# Side-chain changes in a minibinder against a Clonostachys AA1-like domain-containing protein

Target sequence: MRFATIAASVSVFVAGTQAAGPSARNDPHISDFRLWGSPTCSGTQNYGIWTILQSDTDKCTSLHLNDPTGPSVYGIGLGDISDNFKLFVFVEDDCYGEPIQATLGGCDAAESEWKSFIVRQ

Starting binder, 66 residues: MSEKLKKALEEFLERYPSMSPEERSEESRKFLEENGLSTRIQPDPDAPITEDDKLSLAEYIIRQAQ

Co-folded model of the target and the binder:
Amino acid sequence: MRFATIAASVSVFVAGTQAAGPSARNDPHISDFRLWGSPTCSGTQNYGIWTILQSDTDKCTSLHLNDPTGPSVYGIGLGDISDNFKLFVFVEDDCYGEPIQATLGGCDAAESEWKSFIVRQ
Amino acid sequence: MSEKLKKALEEFLERYPSMSPEERSEESRKFLEENGLSTRIQPDPDAPITEDDKLSLAEYIIRQAQ
């Protein structure tokens, strides 16, 4: 292991990542995806970017945060994902029904809304 | 407590359009950390945000961070 490897690790984080975030060192980044209130993944209603770490994988997760009165997600924009991992989205809660694999760099639209997701190998 | 935090996030998001994308990323992380919120969901630094989107985005972030 060379100093350059450690320096590359520091450049992945804002300066001081080894000091600021060593408590999360063994929880690597897996994926980022955008949440949209529109099925076109464009314009307004961009609800932000969800970051998935290793510890978040293999866990069915609610897109309406277990609150059906919250904002609805109609579009999912998968921005990146580690090799061997996949993002599956569902129009039903609790990852029931047909899993739809999100398309890297694409827009996955739901007519009714996306309700749950899981990131797994 | 969530009402005060929601208002603070909405006020933060009102300043958001005047920031550059790099400023947005840094300021979002700082705001969330300073308020004890998770940084798992952050505002998109490249997105235009309308007034209606600010309300929905603030609600979504606060619920996830709880």

The site centres on a target strand running from Tyr47 to Leu53. A binder loop pairs with it through backbone hydrogen bonds, flanked by salt bridges to target Arg34 and Asp56. The binder's third helix covers a neighbouring hydrophobic patch that includes target Leu35, Trp50, Leu65 and Pro71.

All structures and effects on binding are computed, and none has been tested experimentally. Each step is compared with the parent, the best design so far.

## Step 1: Glutamine in place of Tyr60

Binder Tyr60, in the third helix, touches target Leu35, Trp50, Leu63, Leu65 and Pro71 and hydrogen-bonds to the Leu63 backbone. With glutamine here, the modelled interface deteriorates sharply. No reliable binding geometry emerges, probably because a polar amide cannot replace a ring in this hydrophobic patch.

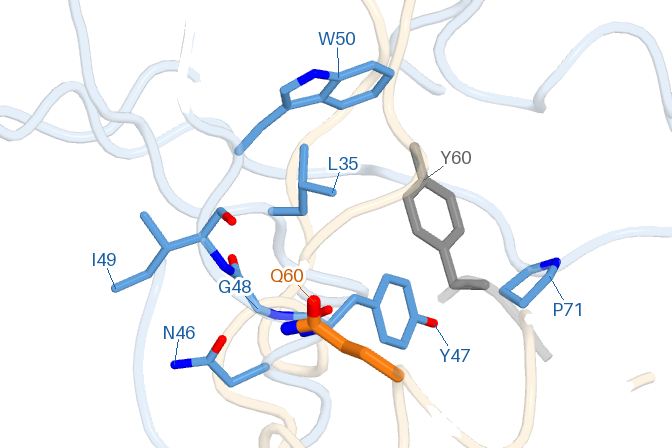
Glutamine (orange, new) replaces binder Tyr60 (gray, old), overlaid on the parent's pose near target Leu35, Trp50 and Pro71 (blue). Dashes in these pictures mark polar contacts in a single prediction; the text goes by what most predictions agree on, which may be fewer bonds.

## Step 2: Glycine in place of Ala47

Binder Ala47 sits in the loop, against target Asn46. Glycine leaves the modelled interface essentially unchanged, and the parent stays. The contact becomes marginal, suggesting that the methyl group contributes little.

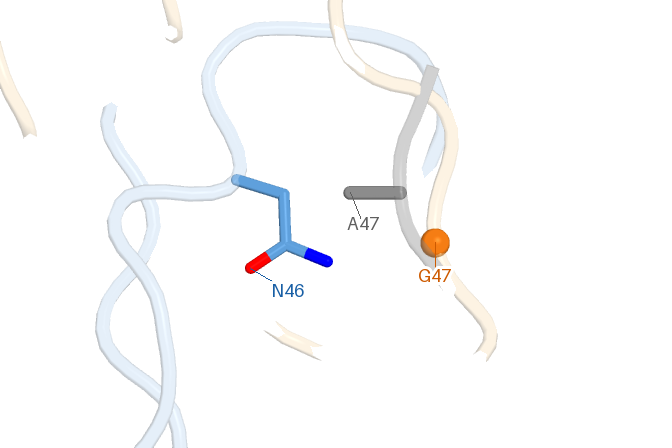
Glycine replaces binder Ala47 beside target Asn46.

## Step 3: Proline in place of Asp44, phenylalanine in place of Tyr60

Binder Asp44, in the loop, forms a salt bridge with target Arg34 and a hydrogen bond with Asn46, while binder Tyr60 covers the hydrophobic patch. Together the changes are predicted to destabilize the complex. The binder's placement becomes uncertain, and the lost carboxylate, the lost hydroxyl or proline's rigidity could each be responsible.

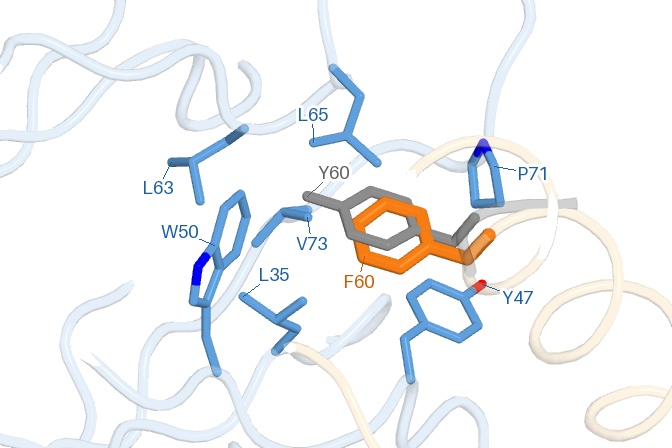
Phenylalanine replaces binder Tyr60 near target Trp50, Leu63 and Leu65.

## Step 4: Methionine in place of Leu57, histidine in place of Tyr60

Binder Leu57, a helical turn from Tyr60, rests on target Tyr47. The modelled interface deteriorates when both binder residues change. No dependable pose results. Histidine may be too small and polar for the patch, though its effect cannot be separated from methionine's.

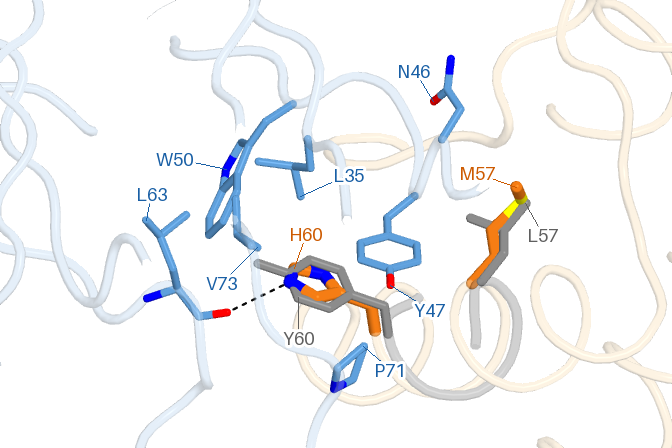
Methionine and histidine replace binder Leu57 and Tyr60 near target Tyr47 and Trp50.

## Step 5: Valine in place of Tyr60

Valine puts a small hydrophobic group where binder Tyr60 spans the patch. The change is predicted to destabilize the complex severely. The pose is unresolved, and hydrophobicity alone seems insufficient without tyrosine's reach or hydrogen bond.

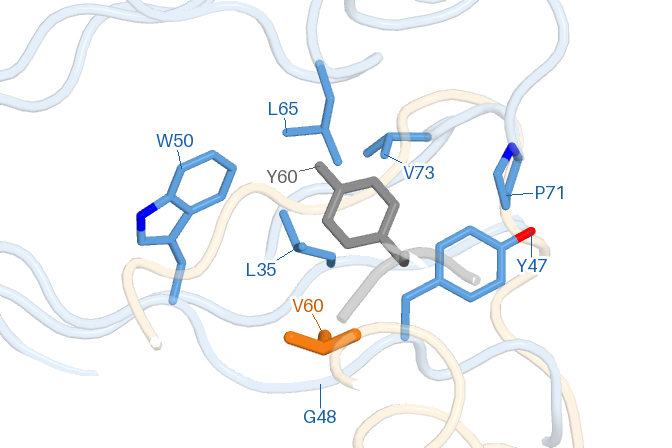
Valine replaces binder Tyr60, overlaid on the parent's pose near target Leu35, Trp50 and Leu65.

## Step 6: Lysine in place of Arg40, valine in place of Ile41

In the loop, binder Arg40 pairs with the target Thr51 backbone, touches Leu53 and forms a salt bridge with Asp56. Binder Ile41 lies against target Trp50. The modelled interface holds about level, so the parent stays. Lysine keeps both polar interactions but loses target Leu53, while valine touches target Leu35, Gly48 and Trp50. These conservative changes appear to preserve the essential chemistry.

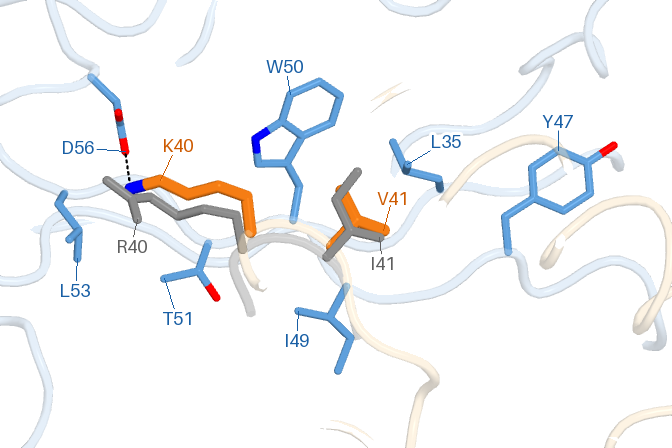
Lysine and valine replace binder Arg40 and Ile41 near target Trp50, Thr51 and Asp56.

## Step 7: Methionine in place of Asp53, alanine in place of Ser56

In the third helix, binder Asp53 touches target Thr44 and Gln45, hydrogen-bonding to the latter's backbone. Binder Ser56 meets target Tyr47 and Pro71. The modelled interface improves, and both changes enter the parent.

The binder shifts, with alanine keeping serine's partners and methionine only grazing target Asn46. Alanine may suit the helix and its nonpolar neighbours better, and removing a charge may make burial easier, but neither change is tested alone.

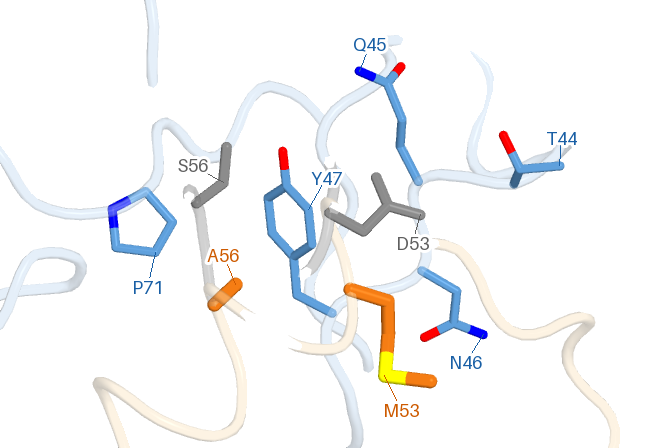
Methionine and alanine replace binder Asp53 and Ser56 near target Gln45, Asn46, Tyr47 and Pro71.

## Step 8: Tyrosine in place of Met53

Binder Met53 makes only glancing contact with target Asn46. Tyrosine is predicted to destabilize the complex greatly. It meets Asn46 more fully, but the binder moves, so the rigid ring may fit only at the expense of the wider interface.

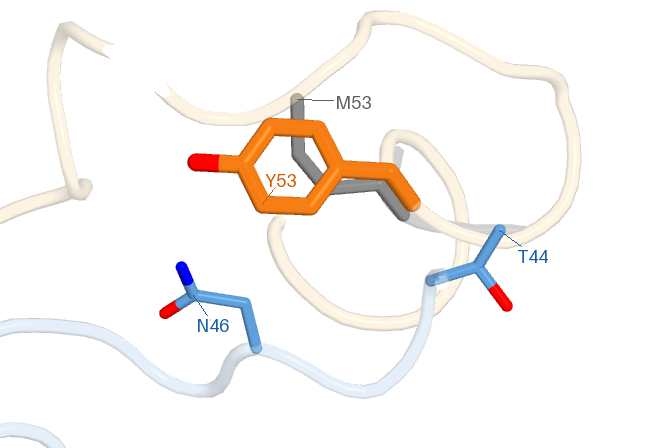
Tyrosine replaces binder Met53 near target Thr44 and Asn46, with the parent overlaid on the new pose.

## Step 9: Tyrosine in place of Arg40

Binder Arg40 links the loop to target Thr51, Leu53 and Asp56. With tyrosine, the modelled interface deteriorates badly. No trustworthy pose remains. Since lysine is tolerated in step 6, the likely requirement is a flexible, positive side chain facing target Asp56.

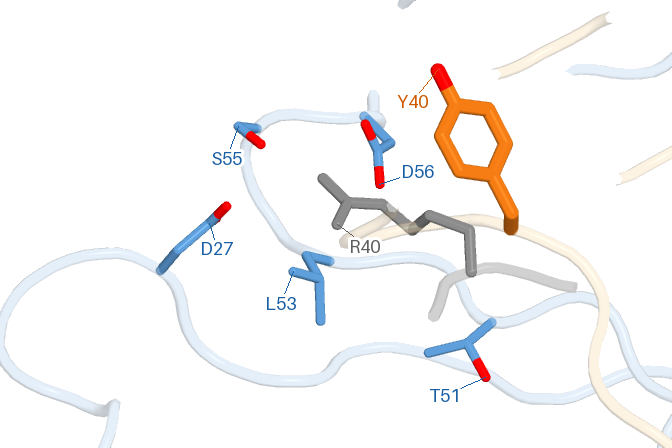
Tyrosine replaces binder Arg40 near target Asp27, Leu53 and Asp56.

## Step 10: Alanine in place of Gly36, aspartate in place of Pro43

Binder Gly36 has no consistent target contact, and binder Pro43 just brushes target Gly48. The pair is predicted to destabilize the complex strongly. The binder cannot be placed reliably. Contacts do not explain this, although glycine or proline may help set the loop's shape.

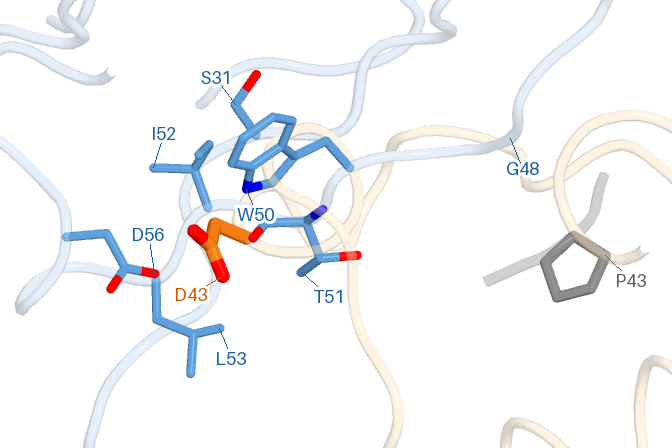
Aspartate replaces binder Pro43, overlaid on the parent's pose with target Gly48, Trp50 and Thr51.

## Step 11: Alanine in place of Asp52

Binder Asp52, early in the third helix, scarcely reaches target Gln45. Alanine is predicted to stabilize the complex and is carried forward. The pose shifts and alanine settles against Gln45, although binder Glu59 now approaches the similarly charged target Asp67. A small neutral group is probably easier to bury here than a carboxylate.

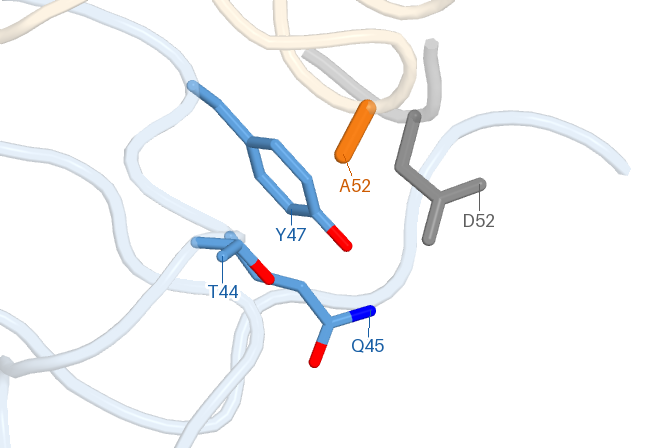
Alanine replaces binder Asp52 near target Thr44, Gln45 and Tyr47.

## Step 12: Leucine in place of Ile41, isoleucine in place of Ala47

Binder Ile41 contacts target Trp50, while binder Ala47 now only skims target Asn46. The modelled interface deteriorates steeply. Leucine adds target Gly48 and Ile49, and isoleucine meets target Trp36 and Asn46. However, the binder shifts, separating its Ala52 from target Gln45 and breaking its Thr50 hydrogen bond to target Thr44. That displacement, which either change could cause, may outweigh the added packing.

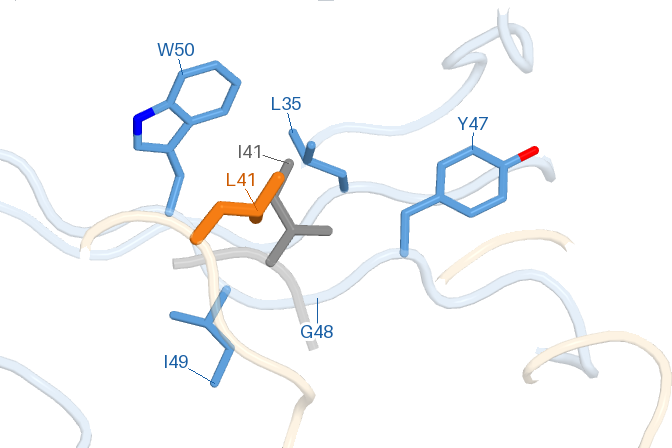
Leucine replaces binder Ile41 near target Gly48, Ile49 and Trp50.

## Step 13: Tyrosine in place of Ile41

Binder Ile41, resting on target Trp50, now changes alone. The modelled interface improves, and tyrosine joins the parent. It keeps Trp50, reaches target Leu35, Tyr47, Gly48 and Leu65, and hydrogen-bonds to the Tyr47 backbone. A long ring with a polar tip plausibly fills hydrophobic space while satisfying a backbone group. Elsewhere, binder Asp46 gains a salt bridge to target Arg34, and binder Glu59 no longer crowds target Asp67.

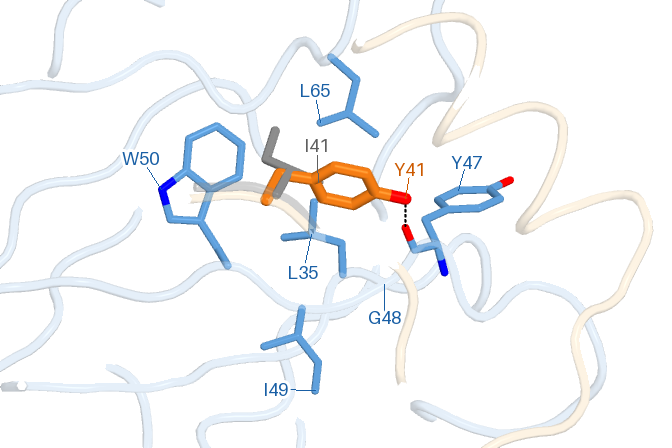
Tyrosine replaces binder Ile41 near target Leu35, Tyr47, Trp50 and Leu65, with the parent overlaid on the new pose.

## Step 14: Threonine in place of Pro43, tryptophan in place of Ala52

Binder Pro43 lightly touches target Gly48, and binder Ala52 now sits against target Tyr47. A large destabilization of the complex is predicted. Threonine keeps the faint contact and tryptophan reaches target Tyr47 and Pro71, but binder Asp46 loses its salt bridge and binder Glu59 its hydrogen bond to target Thr69. Either added bulk or a looser loop could be the cause.

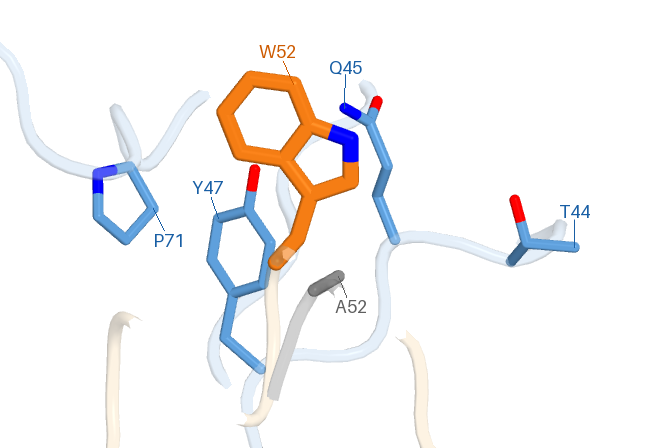
Tryptophan replaces binder Ala52 near target Tyr47 and Pro71.

## Step 15: Lysine in place of Leu55

Binder Leu55, in the third helix, has no lasting target contact. With lysine the modelled interface is about as good as before, and the parent is retained. Lysine hydrogen-bonds to the target Thr69 backbone, a bond that may offer little advantage over bonding to water.

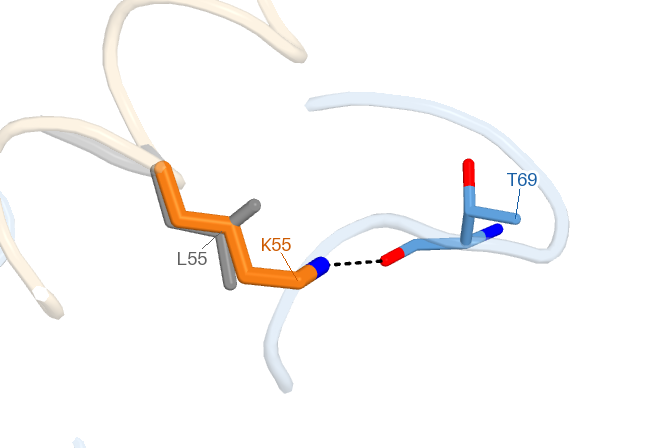
Lysine replaces binder Leu55 beside target Thr69.

## Step 16: Serine in place of Met53

In the current parent, binder Met53 lies against target Asn46. Serine is predicted to destabilize the complex. It touches target Tyr47 in a shifted pose, where binder Tyr41 loses target Leu65 and binder Asp46 loses target Arg34. Methionine may act as a flexible spacer, with serine too short and tyrosine too bulky.

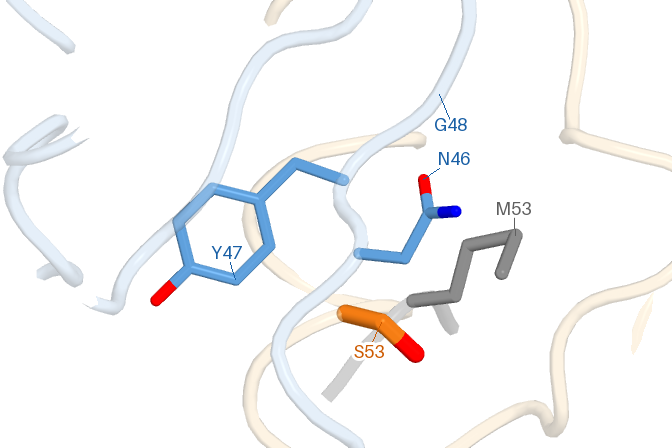
Serine replaces binder Met53 near target Asn46, Tyr47 and Gly48.

## The resulting design and the target's preferences

The best design comes from step 13 and carries Tyr41, Ala52, Met53 and Ala56. Its modelled interface is greatly improved over the start and is predicted with confidence.

Final binder: MSEKLKKALEEFLERYPSMSPEERSEESRKFLEENGLSTRYQPDPDAPITEAMKLALAEYIIRQAQ

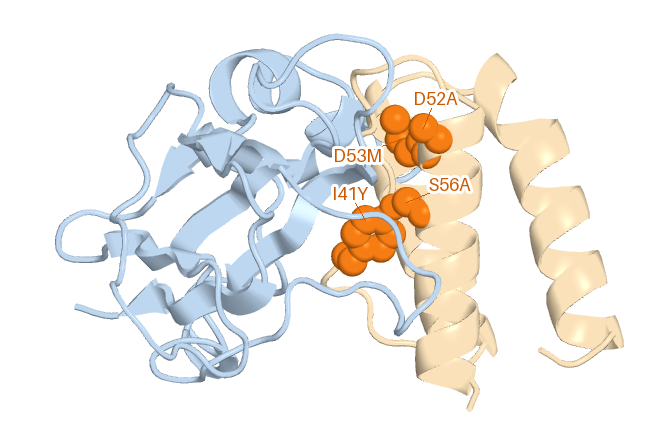
The final complex, with the target pale blue, the binder pale orange and side chains that differ from the start as orange spheres.

The predictions favor a binder loop whose backbone at positions 40 and 42 pairs with target Thr51 and Ile49. Complementary charges flank it: a positive side chain at binder position 40 for target Asp27 and Asp56, and aspartates at binder positions 44 and 46 for target Arg34.

For the hydrophobic patch, they favor tyrosine at binder positions 41 and 60. Tyr41 has the broader contacts in the final model, where Tyr60 retains target Leu65. Along the third helix, the preferred pattern is small neutral residues at 52 and 56 against target Tyr47, with methionine at 53.

The predictions argue against replacing binder Tyr60, putting tyrosine at 40 or 53, or shortening 53 to serine. Replacing binder Pro43 or adding bulk at 47 or 52 also looks risky, though that evidence comes only from paired changes.